Designing a nanobody against antibiotic biosynthesis monooxygenase

The target is antibiotic biosynthesis monooxygenase from Pseudomonadota.

Target sequence: MIYEIALLPVHKEYVERFSCAFAEVALLLSRAKGYGGHLLARGVETPELFNLIVRWESLEDHTPGFEASEDHLTFMTGLQKYFSEEPRVYHIEGEGESFDTDDDMSSAVRTGNASASRGLWR

Starting nanobody, numbered sequentially along its chain: EVQLVESGGGLVQPGGSLTLSCAASGFTFSDEIMAWYRQAPGKKRELVAGITDNGIRSYMDSVKGRFTISRDNAKNSVYLQMNSLRAEDTAVYYCATALDDGRTFSLVWGQGTLVTVSS

Predicted complex (target, then binder):
């Protein structure tokens, strides 16, 4: 199981609205081939740094799959004005860990093959 | 009326170069992400390159180092410089953006320009 970790720096004046903005485009993410769920979380130490964690069936379903899609352009168009700087994206691989129910925040410990990329498109 | 008009396609030999242009009208160009997509026969349309309103560029892996996207906000235009062309770059190339109409986001496409890479 692949998890995308997207670090989304948001302008301080938009922190309280970003979750609503994301909700307006979330269907574009959730209908993507290989999508397995997501968590959008606000940073505790840095509230303007949101974390988007997305579960993918494979790395290829996210990049190039979703990132090359037309839905991705629309998704990014809905979000780009909120970003204070370029988002950072990397991937981690799950080893079958589990969490308590409801609103699971999944995090795989395996980091050796994770690759971070800088770019607008995720 | 929103319009995107591509130009600059043509026949070129492998290893050659072309510059594609896309002229935009009917929206505030400087506020929008612009992208180039391509579609080869029998394949899905795929992102080639994108450029944000503030100039951040992104590329598909197979074109990195060979293609350069740029924009000129004074001319409402986006460009794709294609170098070291290969046969697999043969496709119709489309300029695209997504616009917020206040209720939903709509994709806007140009009519496309054909690039053929053949010896």
């Amino acid at each position: 199981m692949i998890y995308e970790i997207a670090l989304l720096p948001v302008h301080k004046e938009y922190v309280e609205r970003f979750s609503c903005a994301f909700a307006e485009v979330a269907l574009l993410l959730s209908r993507a081939k290989g999508y397995g769920g997501h968590l959008l979380a606000r940073g505790v130490e840095t509230p303007e740094l949101f974390n988007l964690i997305v579960r993918w069936e494979s790395l290829e379903d996210h990049t190039p799959g979703f990132e090359a899609s037309e839905d991705h352009l629309t998704f990014m168009t809905g979000l780009q004005k909120y970003f204070s700087e370029e988002p950072r994206v990397y991937h981690i691989e799950g080893e079958g860990e589990s969490f308590d129910t409801d609103d699971d925040m999944s995090s795989a410990v395996r980091t050796g093959n994770a690759s971070a990329s800088r770019g607008l498109w995720r | 009326e929103v319009q995107l008009v591509e130009s600059g396609g043509g026949l070129v030999q492998p290893g050659g170069s072309l510059t594609l242009s896309c002229a935009a009208s009917g929206f505030t160009f400087s506020d929008e992400i612009m992208a180039w997509y391509r579609q080869a026969p029998g394949k899905k349309r795929e992102l080639v390159a994108g450029i944000t309103d503030n100039g951040i560029r992104s590329y598909m892996d197979s074109v990195k180092g060979r293609f350069t996207i740029s924009r000129d906000n004074a001319k409402n235009s986006v460009y794709l410089q294609m170098n070291s062309l290969r046969a697999e770059d043969t496709a119709v190339y489309y300029c695209a953006t997504a616009l917020d109409d206040g209720r939903t986001f709509s994709l806007v496409w140009g009519q496309g320009t054909l690039v053929t890479v053949s010896s």

Every structure and binding effect described here is a computer prediction rather than a measurement.

1. Does changing A to V at binder position 98 reduce binding to the target? Prediction: Yes, sharply. In CDR3, A98 rests against the target's helical residues L73, T74 and T77. The valine variant cannot be placed reliably on the target, and the contacts do not explain why so modest an enlargement costs so much. The starting design remains the incumbent.

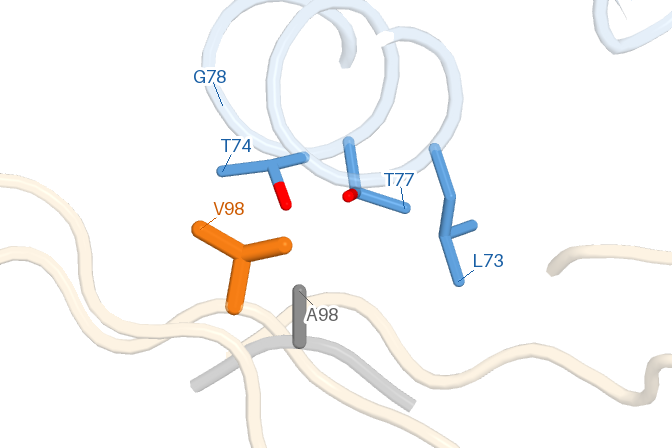
A to V at position 98 near target L73, T74 and T77, with the old side chain gray, the new one orange and the target blue. Dashes in these pictures mark polar contacts in a single prediction; the discussion ignores those that don't recur across predictions.

2. Suppose I to L at position 56 and A to D at position 98 are introduced. What happens to binding? Prediction: It probably weakens greatly. I56 in CDR2 originally meets target E86, but the variant has no dependable binding mode. Burying a charge beside target L73 may be costly, although the two changes cannot be separated.

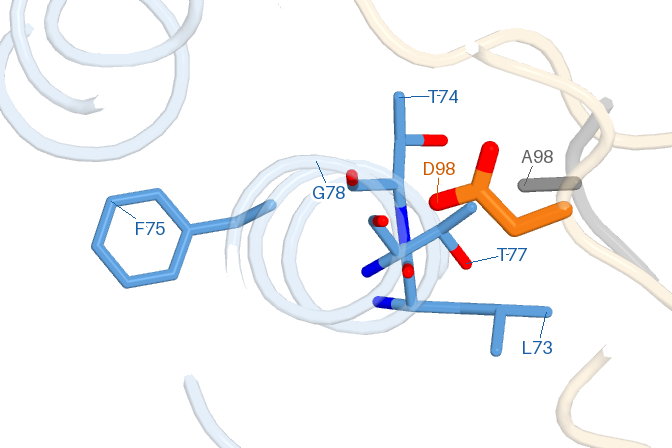
A to D at position 98, overlaid on the earlier design's pose near target L73, T74 and T77.

3. What is the binding outcome of T to V at position 97? Prediction: A large reduction. T97 in CDR3 only grazes target L73, yet swapping its hydroxyl for a methyl leaves the complex uncertain. That faint contact does not explain the loss; the hydroxyl may help shape the binder's own loop.

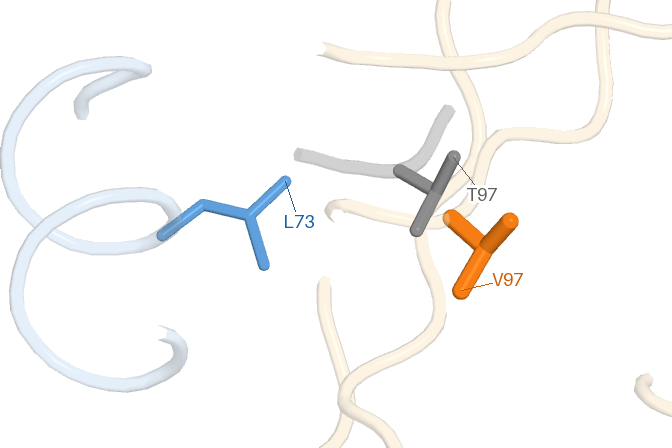
T to V at position 97 beside target L73.

4. Do I to Q at position 33 and T to M at position 52 reduce binding? Prediction: Yes, severely. I33 in CDR1 lies against target L73, M76 and Q80, while T52 in CDR2 just brushes Q80. No convincing complex emerges with the pair. A polar amide may suit the greasy L73 and M76 poorly, though the larger methionine could also contribute.

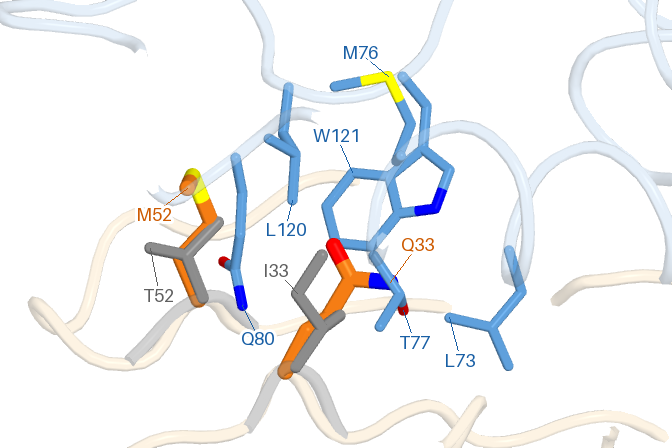
I to Q at position 33 and T to M at position 52, overlaid on the earlier design's pose near target L73, M76 and Q80.

5. Suppose the binder takes I to W at position 56 and A to V at position 98. How does binding respond? Prediction: It likely improves greatly. Where I56 meets only target E86, the broad tryptophan ring spreads across the target loop at F83, E85, E86 and P87. V98 keeps alanine's partners, and binder R45 loses its salt bridge to target E70. Since valine alone fares badly in variant 1, tryptophan appears to drive the gain, perhaps by anchoring the binder on that loop. Both changes enter the incumbent.

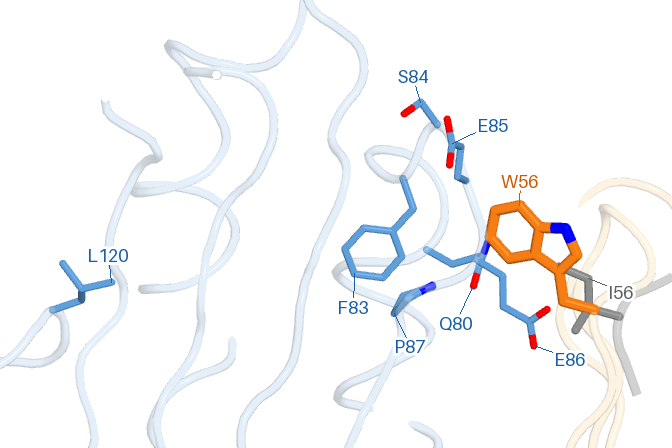
I to W at position 56 near target F83, E85, E86 and P87.

6. What is the binding outcome of D to M at position 53 with R to T at position 57, both in CDR2? Prediction: An improvement. In the incumbent, D53 hardly reaches target Q80. M53 makes a backbone hydrogen bond to it and lies along both Q80 and K81, whose long carbon stems can suit a flexible nonpolar side chain. Position 57 skims target E86 before and after, so methionine is the likelier contributor, though it is not tested alone. Both changes carry forward.

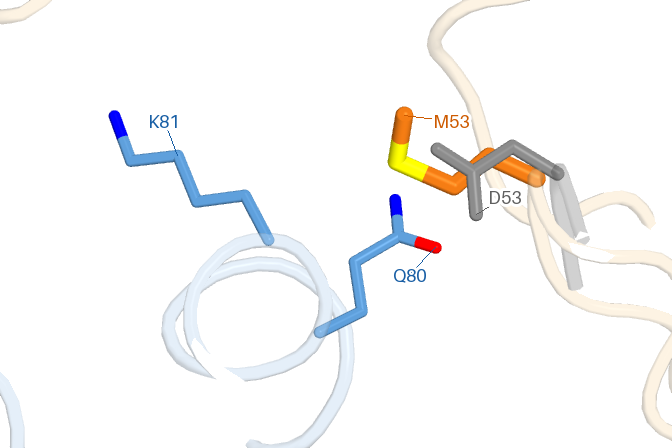
D to M at position 53 beside target Q80 and K81.

7. Do D to S at position 31 and A to I at position 35 reduce binding? Prediction: Yes, by a wide margin. In the incumbent's CDR1, the D31 backbone hydrogen-bonds to target Q80 and A35 sits against target L73. The variant's placement is unresolved. Serine retains the backbone groups, so crowding by isoleucine is a plausible but unproven cause.

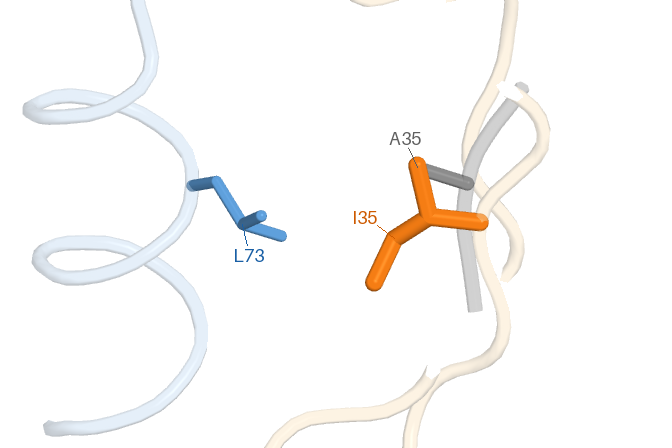
A to I at position 35 beside target L73.

8. Suppose V to R at position 98 and F to L at position 105 are introduced. What happens to binding? Prediction: It probably becomes much weaker. V98 contacts target L73, T74 and T77, while F105, also in CDR3, covers target V25, T74, T77 and G78. The variant yields no trustworthy arrangement. A long, charged arginine may not fit against the helix, and leucine offers less surface than the ring; either could matter.

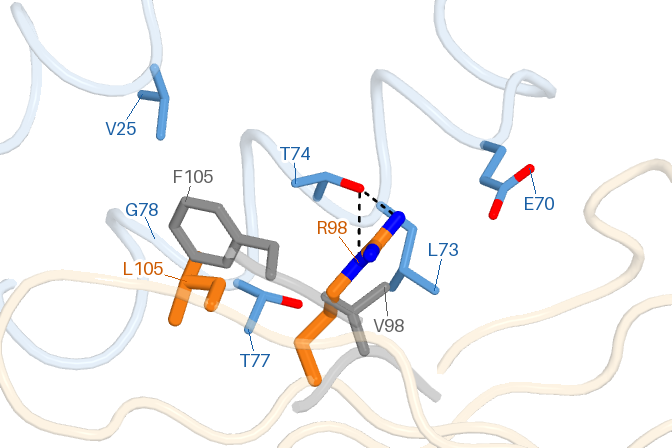
V to R at position 98 and F to L at position 105 near target V25, L73, T74, T77 and G78.

9. What is the binding outcome of V to Q at position 98? Prediction: A steep reduction. Valine's fit against target L73, T74 and T77 gives way to an ill-defined complex. This single change suggests that the site disfavors a longer, polar side chain, in keeping with the aspartate and arginine variants.

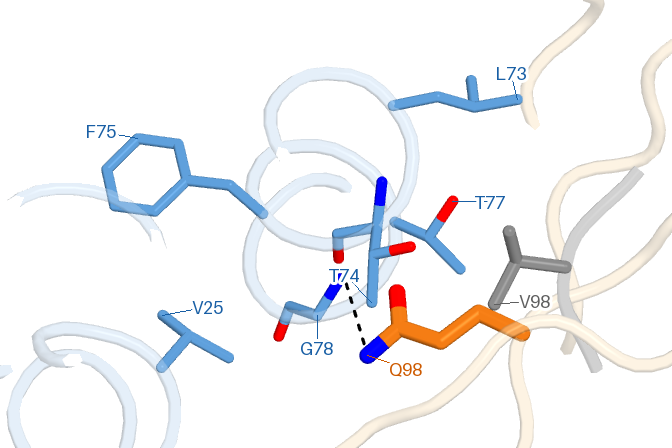
V to Q at position 98 near target L73, T74 and T77.

10. Do I to S at position 33 and T to N at position 57 reduce binding? Prediction: Yes, heavily. The variant finds no clear seat on the target. T57 has only a glancing contact with target E86, so the likelier cause is the loss of isoleucine's nonpolar bulk against target L73, M76 and Q80, which a small polar serine would struggle to replace.

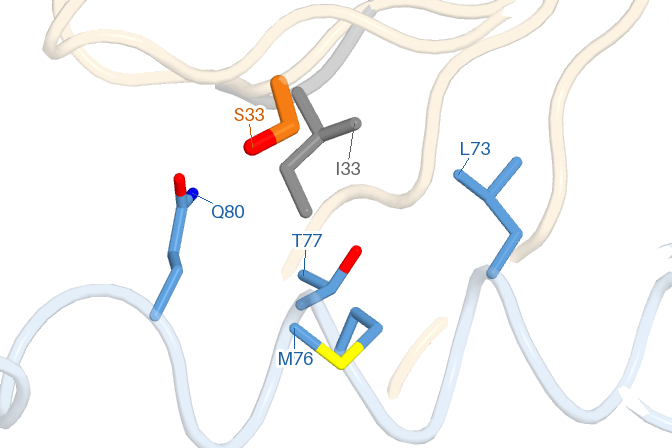
I to S at position 33, overlaid on the earlier design's pose near target L73, M76 and Q80.

11. Suppose S to K at position 58 is introduced. How does binding respond? Prediction: It likely improves. S58 in CDR2 has no lasting contact with the target, whereas the longer, positively charged lysine forms a salt bridge with target E67. Binder framework residue M60 also settles against target A68. This variant becomes the incumbent.

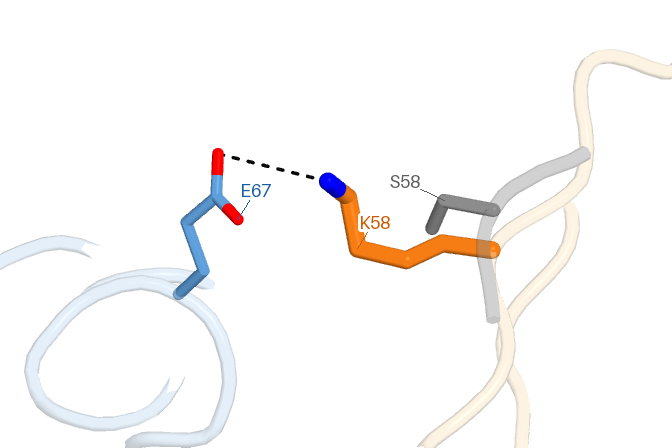
S to K at position 58 beside target E67.

12. What is the binding outcome of W to F at position 56 with R to G at position 103? Prediction: A reduction. Phenylalanine retains target E85, E86 and P87 but loses F83, suggesting that tryptophan's extra reach matters. Position 103 in CDR3 has no persistent target partner in either form, although glycine could loosen the loop. The incumbent stays.

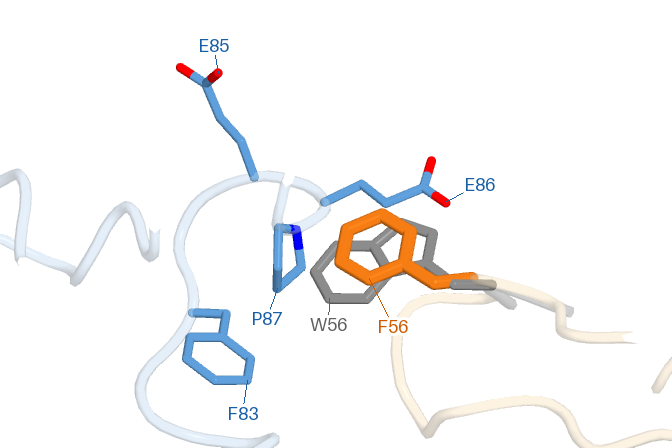
W to F at position 56 near target F83, E85, E86 and P87.

13. Do I to L at position 33 and N to T at position 54 reduce binding? Prediction: Yes, they reduce it. Leucine keeps target L73 and M76 but loses Q80. In CDR2, threonine gives up asparagine's light touch on target Q80 and F83. Shape may therefore count alongside nonpolar character at position 33, though either change could be responsible. Neither is kept.

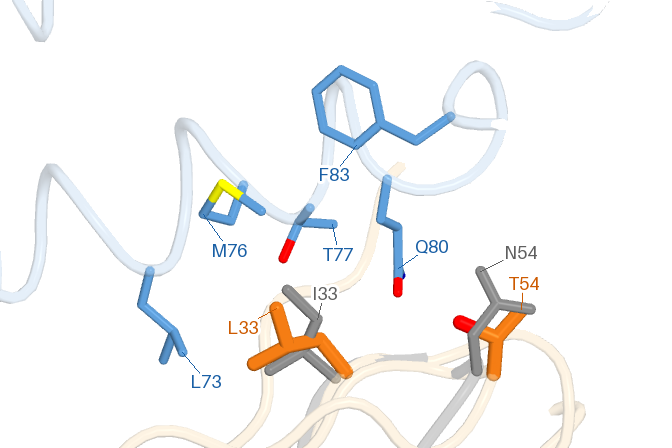
I to L at position 33 and N to T at position 54 near target L73, M76, Q80 and F83.

14. Suppose W to I at position 56 and V to A at position 98 are introduced. What happens to binding? Prediction: It probably drops sharply. Position 56 shrinks back to touching only target E86, and binder M53 loses target K81, while A98 keeps valine's partners. Binder Y37 and L47 gain hydrogen bonds to the target backbone at S69 and A68, respectively, and binder L107 gains contact with target L73. These apparently cannot offset the lost coverage of the loop.

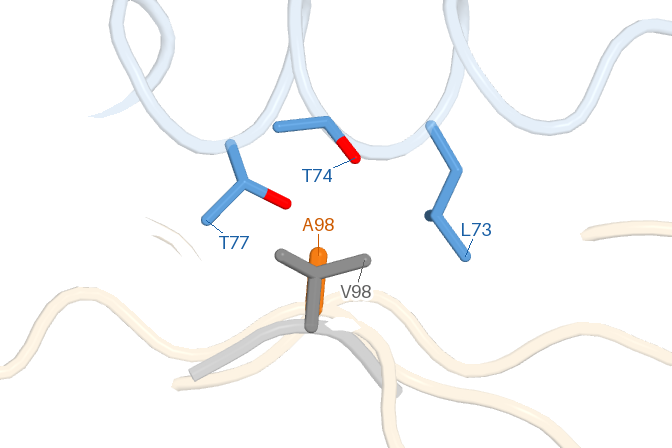
V to A at position 98 near target L73, T74 and T77.

15. What is the binding outcome of I to N at position 33 with M to Q at position 53? Prediction: A major reduction. Amides replace nonpolar side chains that lie against target L73, M76, Q80 and K81, and no reliable complex results. Lost hydrophobic packing would fit the other polar changes at position 33, but each of those also comes with a second change.

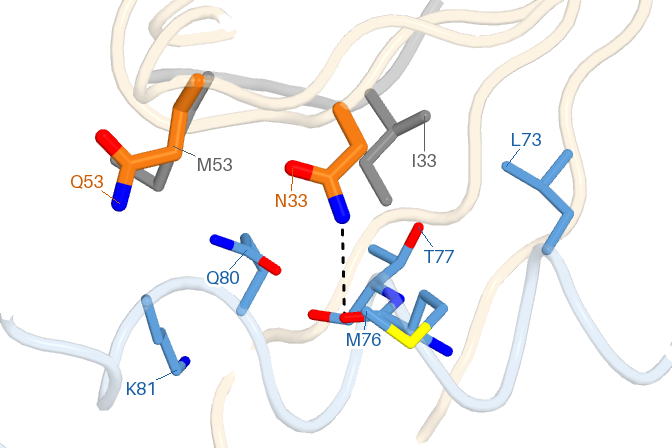
I to N at position 33 and M to Q at position 53 near target L73, M76, Q80 and K81.

The best design overall is variant 11, which carries M53, W56, T57, K58 and V98. It is predicted to bind far better than the start, with a confidently modelled interface.

Final sequence: EVQLVESGGGLVQPGGSLTLSCAASGFTFSDEIMAWYRQAPGKKRELVAGITMNGWTKYMDSVKGRFTISRDNAKNSVYLQMNSLRAEDTAVYYCATVLDDGRTFSLVWGQGTLVTVSS

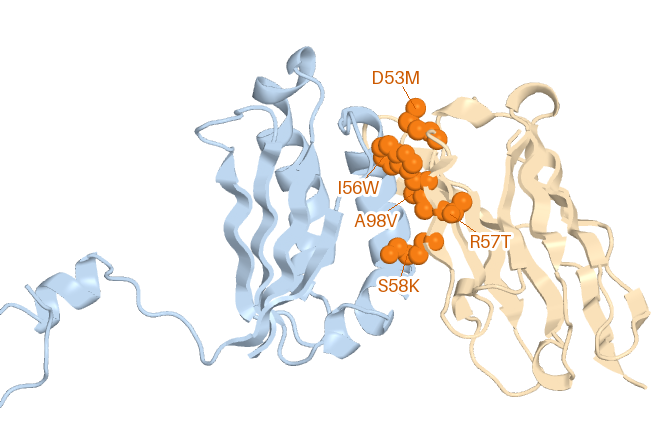
The whole final complex, with the target pale blue, the binder pale orange and side chains that differ from the start as orange spheres.

Against this target, the predictions favor a binder that packs closely on the helical surface around L73 and extends onto the loop from F83 to P87. On the binder, that means a large aromatic at position 56, preferably tryptophan, nonpolar isoleucine at 33, and a compact nonpolar residue at 98, where valine succeeds only in designs that also have an aromatic at 56. They also favor lysine at 58 opposite target E67 and, less certainly, methionine at 53 along target Q80 and K81.

Small A35 and aromatic F105 look worth keeping in the binder, although the evidence comes from paired changes, and T97 matters despite its minimal contact. The predictions argue against polar residues at 33, polar or charged residues at 98, and smaller side chains at 56.